Side-chain replacements in a nanobody against a bacterial type-4 uracil-DNA glycosylase

A loop tyrosine, around which the nanobody's CDR2 gathered, was the most distinctive residue of the site on the target, a bacterial type-4 uracil-DNA glycosylase. A neighboring helix and nearby loops completed the site. All structures, and every gain, loss or neutral effect described here, were computed estimates rather than measurements.

Target sequence: MKACQLCPLGKTRKNLVFGEGNPYAQIVFVGEAPGADEDEQGQPFVGRAGQLLTKIIEAMGLMRKDVYICNILKCRPPGNRNPLPNEIELCEPFLKNQLQIISPRVICTLGKFAAQTLLKTETPITALRGRFQSYEGIKLMPTYHPAYLLRNPSAKKFVWEDVKMIMKEVKA

Starting nanobody: QLQLVESGGGLVQAGGSMRLSCAASGTVDIYIMGWHRQAPGKQRELVAKILDGGTKYDDSVKGRFTISRDNTKNTVYLQMNSLKVEDTAVYYCAAYPIRDLALAYWGQGTQVTVSS

Predicted complex (target, then binder):
Amino acid sequence: MKACQLCPLGKTRKNLVFGEGNPYAQIVFVGEAPGADEDEQGQPFVGRAGQLLTKIIEAMGLMRKDVYICNILKCRPPGNRNPLPNEIELCEPFLKNQLQIISPRVICTLGKFAAQTLLKTETPITALRGRFQSYEGIKLMPTYHPAYLLRNPSAKKFVWEDVKMIMKEVKA
Amino acid sequence: QLQLVESGGGLVQAGGSMRLSCAASGTVDIYIMGWHRQAPGKQRELVAKILDGGTKYDDSVKGRFTISRDNTKNTVYLQMNSLKVEDTAVYYCAAYPIRDLALAYWGQGTQVTVSS
Repeated sequence: MKACQLCPLGKTRKNLVFGEGNPYAQIVFVGEAPGADEDEQGQPFVGRAGQLLTKIIEAMGLMRKDVYICNILKCRPPGNRNPLPNEIELCEPFLKNQLQIISPRVICTLGKFAAQTLLKTETPITALRGRFQSYEGIKLMPTYHPAYLLRNPSAKKFVWEDVKMIMKEVKA
Repeated sequence: QLQLVESGGGLVQAGGSMRLSCAASGTVDIYIMGWHRQAPGKQRELVAKILDGGTKYDDSVKGRFTISRDNTKNTVYLQMNSLKVEDTAVYYCAAYPIRDLALAYWGQGTQVTVSS
């Protein structure tokens, strides 16, 4: 896996970023793609936005090791550009394998790109978040990306509403 | 790389029992081992998984199916009891590296047919 060259991103990334966490997790967080810090370290969500995600998980009464964190893409796009459709098509099967073996109760997509990509919709994140959707037979809660919260702290209230619904679902 | 070979499938009457085996070409303790099944016209679904003595089952098979492994033989088993017609499927053994879970090694599958 660490030598994957299925798409051109294999030539430009520093490290594959598969994901991290509990293989028995009830909650899997899914972002868009690795950023610069993630590419450098080989770990998902470790930059400033990732540190905020860690705080959100802790507010849920969990640690990062209790959940699973990953992205649709496992390789960083050059310059942090948005993923291309063919990159998604080639890389998304790895996400499906991860979800299949983890079998979580809930997927939480982080940001509009992850939500719109998995749900195959152009519906804005403001209209998608806060309601359970479905992906591959698994409940999916879309919410805002932590990077958006760094610029827009007032939106943290909505993410808290979303993760409370997630916690209610997994407690059953 | 890791090769998985299922065996033990076949025809069985409803209410009966069957044991599937999955022989691995190498050590299995660095993988989550799983049994999946695919019924005609349906998506492949996880039936049972085992990691380091911990097991989990799909609700549809709890109490009827048991996953186990023998590390000395590099073999994973699925004991299936009280079989129902809806258990009819191709059963696949899969190995997921603990580190990434993204790449899976699959066997070719073994057919289980439960007749009424």

Numbering runs sequentially along each chain, without an antibody scheme. Every replacement was made in the binder, and each mutant was compared with the template, meaning the best design up to that point.

1. Leu101Tyr replaced a CDR3 leucine nestled among target Pro23, Tyr68, Gln98, Ile101 and Ile102. Predicted association was disfavored relative to the template. No reliable pose emerged, possibly because the larger, more polar ring did not fit this mostly nonpolar pocket.

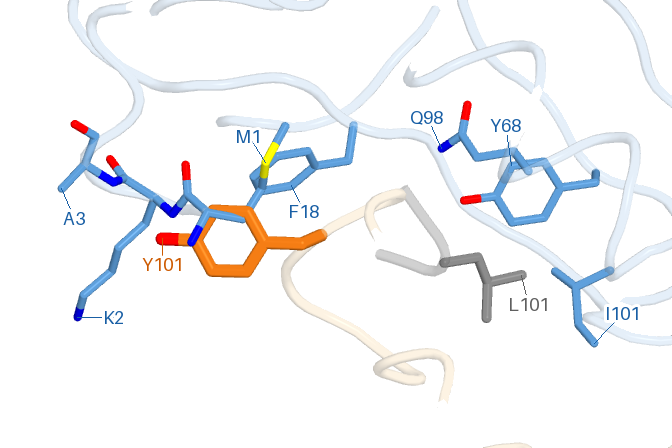
Leu101Tyr laid onto the template's pose, with the old side chain gray, the new one orange, and target residues including Phe18, Tyr68 and Gln98 blue. The close-ups each come from a single predicted structure, whose polar contacts are dashed; only those that persist from model to model count as bonds in the text.

2. Lys49Met altered a CDR2 lysine that lay against target Tyr24 and Ile101 and hydrogen-bonded to the target backbone at Ile101 and Ile102. The replacement weakened predicted binding. The binder's placement became uncertain, probably because methionine keeps the aliphatic stem but lacks the amine that donates to backbone carbonyls.

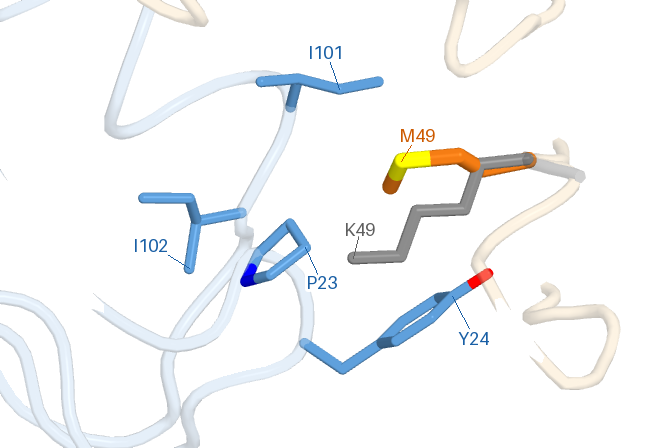
Lys49Met laid onto the template's pose, with target Pro23, Tyr24, Ile101 and Ile102.

3. Leu101Thr changed the leucine in the pocket around target Tyr68. The result was poorer computed binding. The complex was not modelled with confidence, and a short, polar side chain may have left the pocket underfilled.

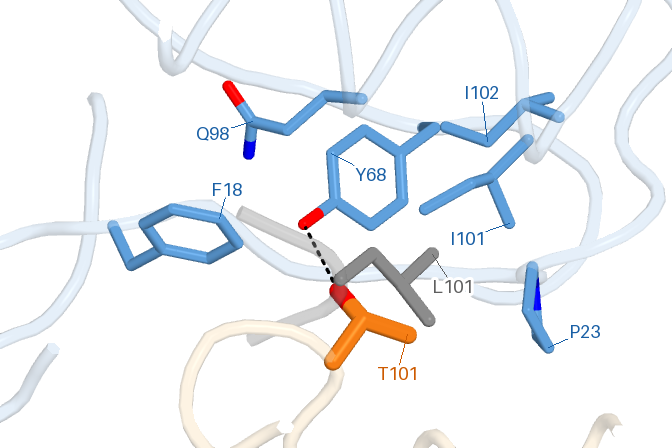
Leu101Thr with target Pro23, Tyr68 and Ile102.

4. Asp100Ser and Leu103Thr were combined in CDR3. Both original residues touched target Met1, while Asp100 also met target Phe18 and hydrogen-bonded through its backbone to target Tyr68 and Gln98. Introducing the pair brought a decline in predicted binding. No dependable pose was obtained, and the effects could not be separated.

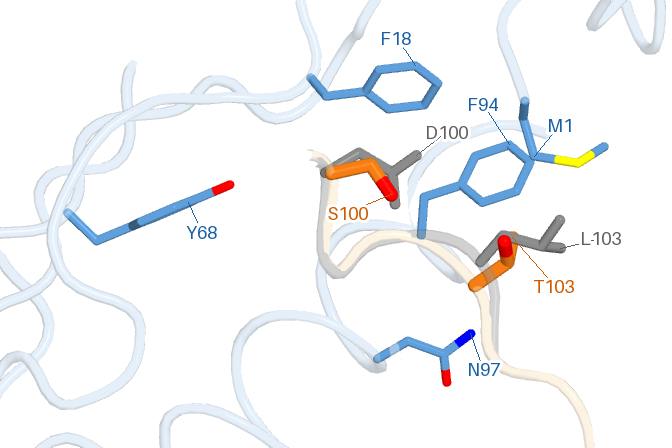
Asp100Ser and Leu103Thr with target Met1, Phe18, Tyr68 and Phe94.

5. Gly54Arg and Asp100Ser changed a CDR2 glycine, whose backbone hydrogen-bonded to target Tyr24, and the aspartate beside target Met1 and Phe18. With these replacements, modelled association seemed to improve, and both were carried forward. Arg54 kept the hydrogen bond and added packing against target Tyr24, while Ser100 retained the aspartate's contacts except target Met1. Nearby, binder Lys56 gained a hydrogen bond to the backbone of target Ser103, although binder Leu101 lost some packing. Fuller coverage of the tyrosine may have helped, but neither replacement was tested alone.

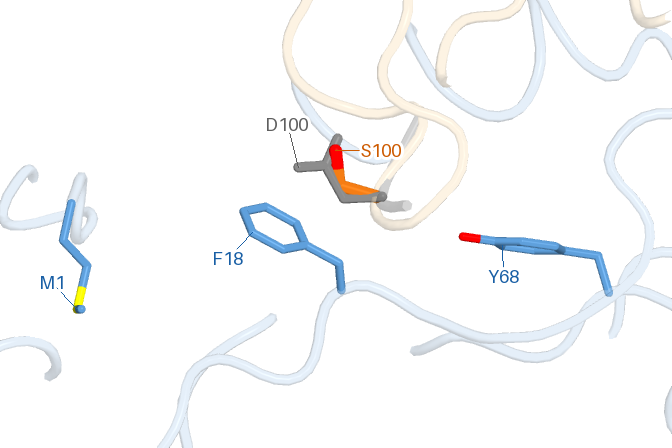
Asp100Ser with target Met1, Phe18 and Tyr68.

6. Ile32Thr replaced a CDR1 residue that bridged target Pro23 and Ile101. With threonine introduced, predicted affinity fell sharply. The binder could not be placed reliably, which suggested that this nonpolar patch needed the larger hydrophobic side chain.

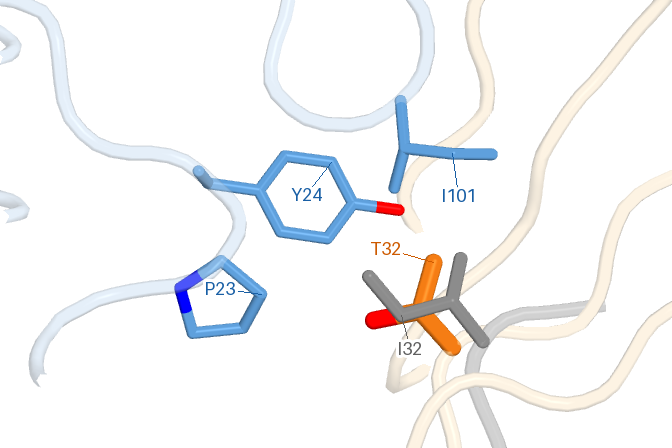
Ile32Thr with target Pro23, Tyr24 and Ile101.

7. Leu101Val shortened the leucine, which now contacted target Pro23, Tyr68 and Ile102. Computed association was strongly disfavored relative to the template. No convincing pose was found. Hydrophobicity alone was apparently insufficient, perhaps because valine branches earlier and reaches less far.

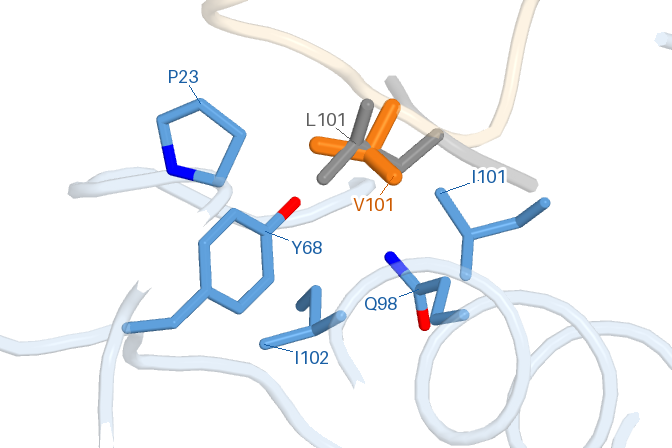
Leu101Val with target Pro23, Tyr68 and Ile102.

8. Ser100Gly removed the side chain of a residue that rested on target Phe18 and bonded through its backbone to target Tyr68 and Gln98. It greatly weakened predicted binding. The pose became uncertain, plausibly because glycine gave up the packing and loosened the loop presenting those hydrogen bonds.

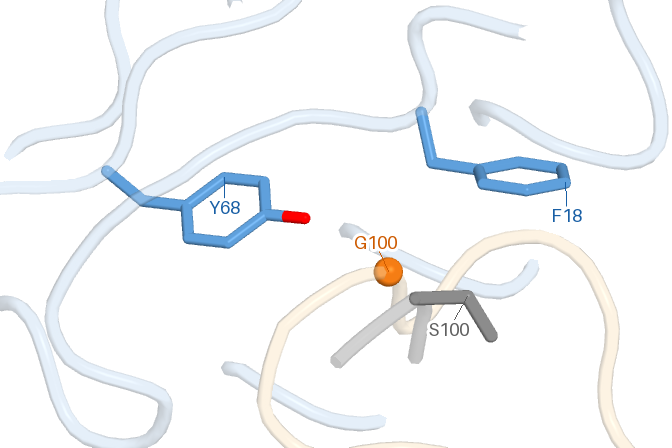
Ser100Gly with target Phe18 and Tyr68.

9. Arg99Asp reversed the charge of a CDR3 residue that only grazed target Gly19. On balance, computed binding was essentially unaffected, and the template was kept. Asp99 made no persistent target contact, and neighboring contacts rearranged somewhat. Charge probably mattered little at this peripheral position.

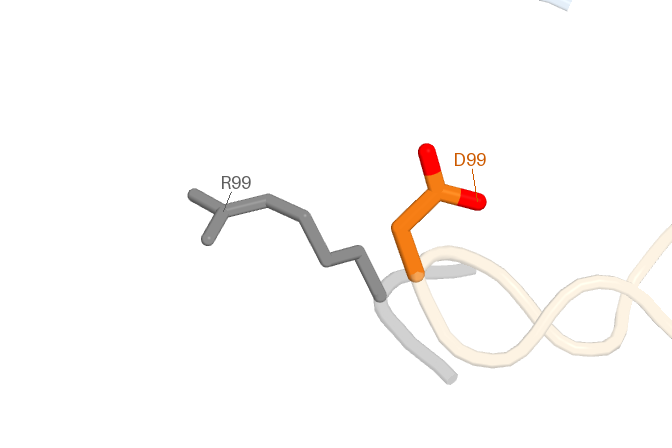
Arg99Asp, with no target residue near enough to be drawn.

10. Leu101Trp exchanged the leucine against target Pro23, Tyr68 and Ile102 for a bulky aromatic residue. Introducing it produced a steep decline in predicted binding. No trustworthy pose resulted, consistent with a pocket that accepted neither the larger nor the smaller substitutes.

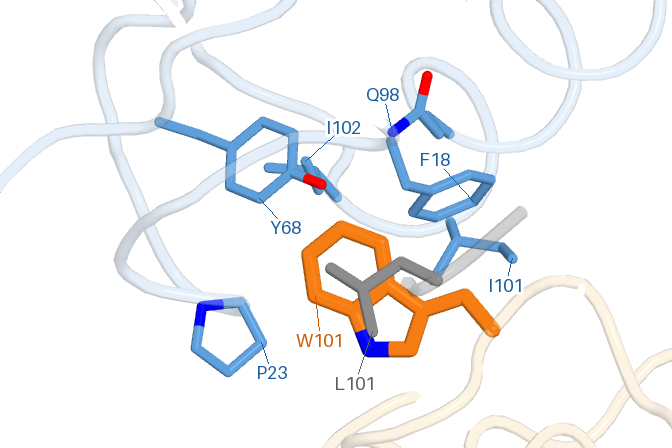
Leu101Trp with target Phe18, Pro23, Tyr68 and Ile102.

11. Met33Tyr and Arg54Gly changed a CDR1 residue without lasting target contact and the arginine lying on target Tyr24. With both, modelled association seemed to deteriorate. Tyr33 likewise made no lasting contact, and Gly54 kept the backbone hydrogen bond but lost the packing. The bonds from binder Lys49 to target Pro23 and from binder Lys56 to target Ser103 also disappeared. This fitted a useful role for Arg54, although an effect of Tyr33 could not be excluded.

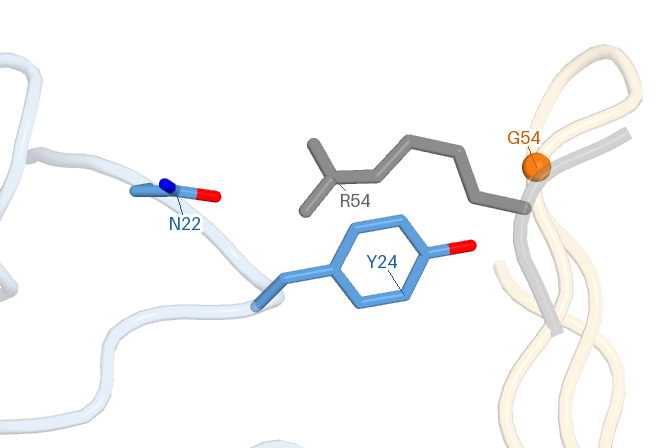
Arg54Gly with target Asn22 and Tyr24.

12. Leu103Gly removed a CDR3 side chain that leaned on target Phe18 and Phe94. Predicted affinity held roughly steady, and the template was retained. Gly103 merely brushed target Met1 and Asn97, so the leucine's packing had apparently contributed little.

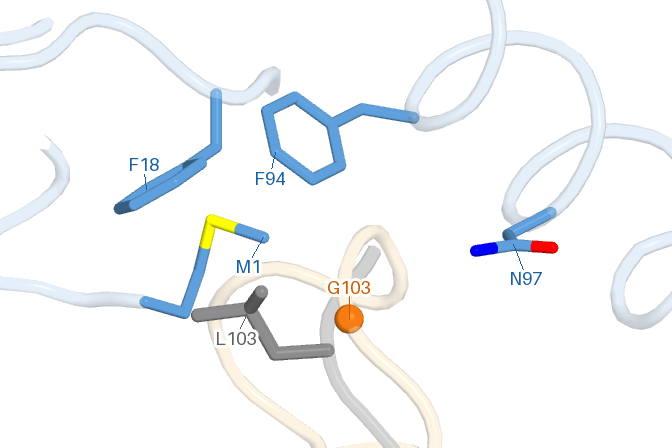
Leu103Gly with target Met1, Phe18, Phe94 and Asn97.

13. Ser100Trp enlarged the small residue next to target Phe18. For this mutant, computed association was disfavored relative to the template. Trp100 preserved the serine's packing and backbone hydrogen bonds and also reached target Met1, so the contacts did not explain the loss.

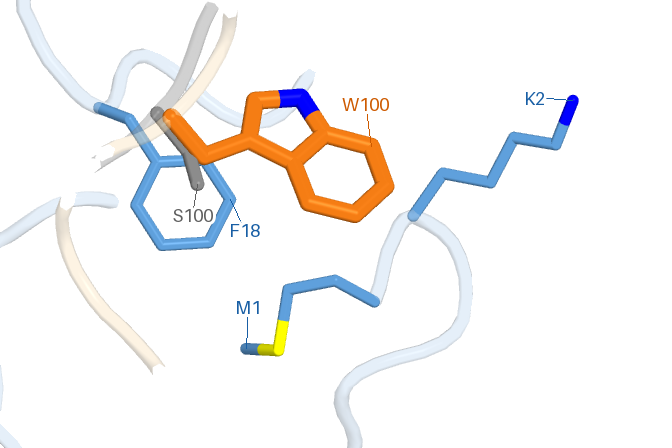
Ser100Trp with target Met1, Lys2 and Phe18.

14. Lys56Trp replaced a CDR2 lysine that flanked target Tyr24 and hydrogen-bonded to the backbone of target Ser103. It greatly strengthened predicted binding, and the mutant became the template. Trp56 gave up the hydrogen bond but packed against both residues, and binder Leu101 regained contact with target Gln98 and Ile101. The broad indole ring probably covered the tyrosine better than a flexible, charged chain.

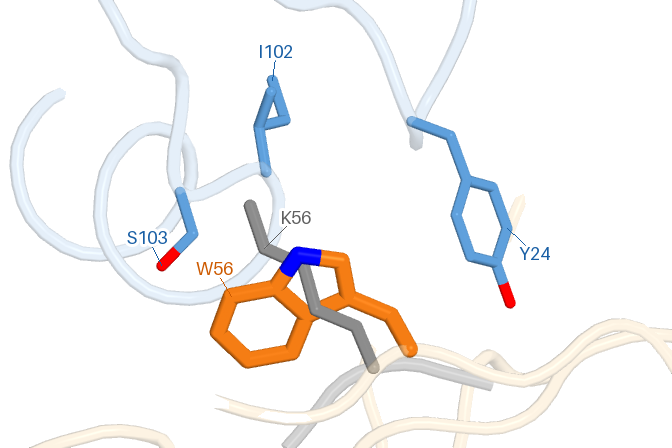
Lys56Trp with target Tyr24, Ile102 and Ser103.

15. Val28Glu and Trp56Lys altered a CDR1 valine with no stable target contact and the tryptophan on target Tyr24 and Ser103. The result was much poorer computed binding. Glu28 formed no stable contact either, and Lys56 only skimmed target Tyr24, Ile102 and Ser103. Given mutant 14, loss of the indole was the likely main cause.

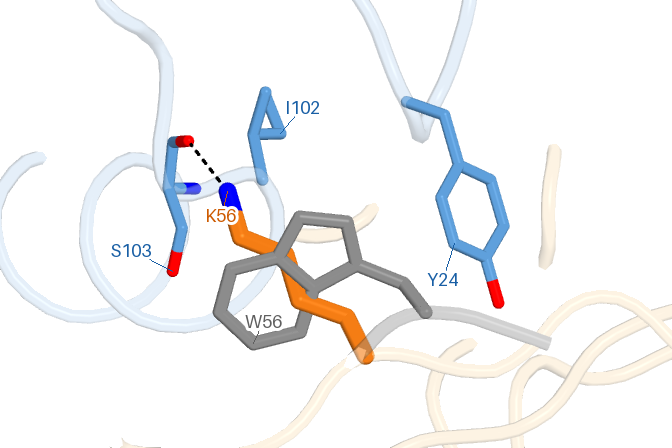
Trp56Lys with target Tyr24, Ile102 and Ser103.

16. Leu103Tyr replaced a leucine that by then made only glancing contact with target Phe94 and Asn97. With tyrosine, modelled association seemed to improve, and the replacement was carried forward. Tyr103 settled against target Met1, and a hydrogen bond formed between the backbones of binder Leu101 and target Gln98. The longer aromatic side chain may have secured useful packing where leucine had been dispensable.

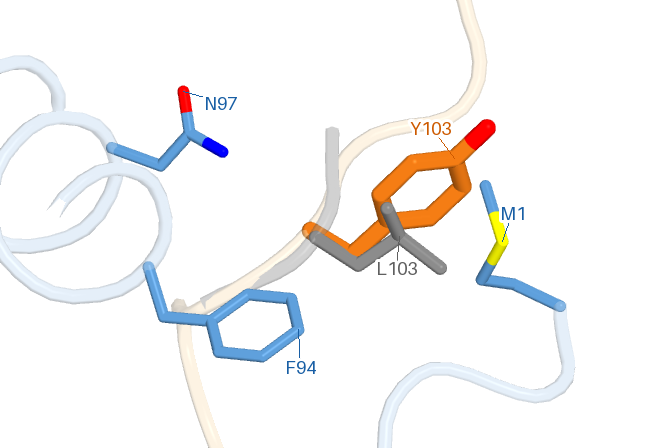
Leu103Tyr with target Met1, Phe94 and Asn97.

17. Tyr96Ile changed a CDR3 tyrosine lying across Asn97 and Ile101 of the target helix. With isoleucine introduced, predicted affinity fell steeply, and the template stood. Ile96 retained only target Ile101, which lost its packing with binder Ile32 and Lys49. At target Gln100, contact with binder His36 gave way to contact with binder Leu46. The ring had probably helped seat its neighbors on the helix.

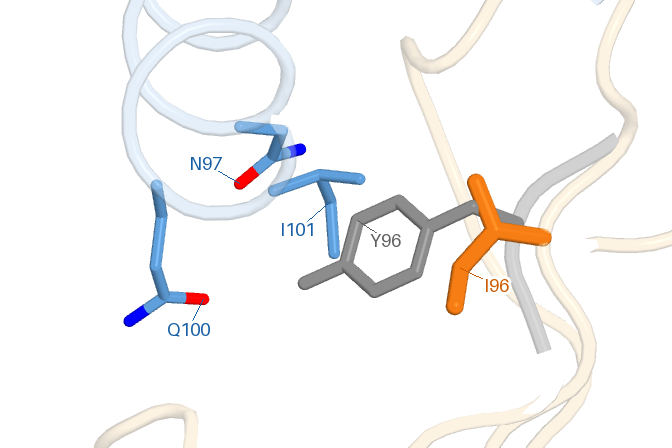
Tyr96Ile with target Asn97, Gln100 and Ile101.

The best design overall was mutant 16, which carried Gly54Arg, Lys56Trp, Asp100Ser and Leu103Tyr. Its interface was modelled with confidence, and its predicted binding ranked far above that of the starting nanobody.

Final sequence: QLQLVESGGGLVQAGGSMRLSCAASGTVDIYIMGWHRQAPGKQRELVAKILDGRTWYDDSVKGRFTISRDNTKNTVYLQMNSLKVEDTAVYYCAAYPIRSLAYAYWGQGTQVTVSS

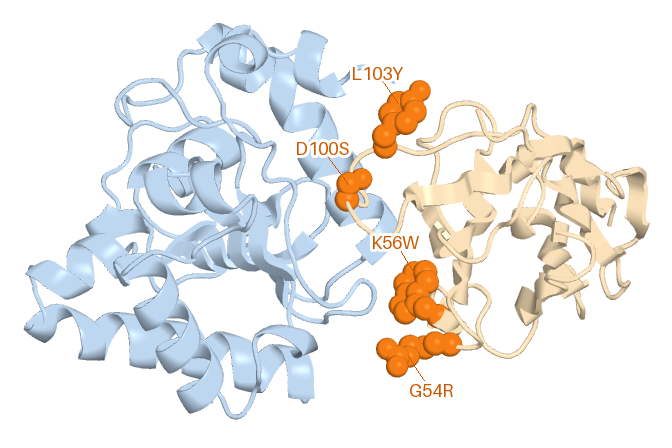
The whole final complex, with the target pale blue, the binder pale orange and the side chains that differ from the start as orange spheres.

Overall, the predictions favored a binder that covered target Tyr24 and fitted closely around target Ile101. In CDR2, this meant tryptophan at 56, lysine at 49 to hydrogen-bond to the target backbone and, less certainly, arginine at 54. Along the helix and adjoining pocket, they favored the binder's hydrophobic Ile32, aromatic Tyr96 and snugly fitting Leu101. Serine suited binder position 100, whose backbone bonded to the target, although its advantage over aspartate was never isolated. Tyrosine was preferred at binder position 103, beside target Met1, while the charge at 99 made little difference. The binder changes to avoid, according to these predictions, were enlarging or shrinking Leu101, removing the amine of Lys49 or the rings of Trp56 and Tyr96, and placing threonine at 32 or either glycine or tryptophan at 100.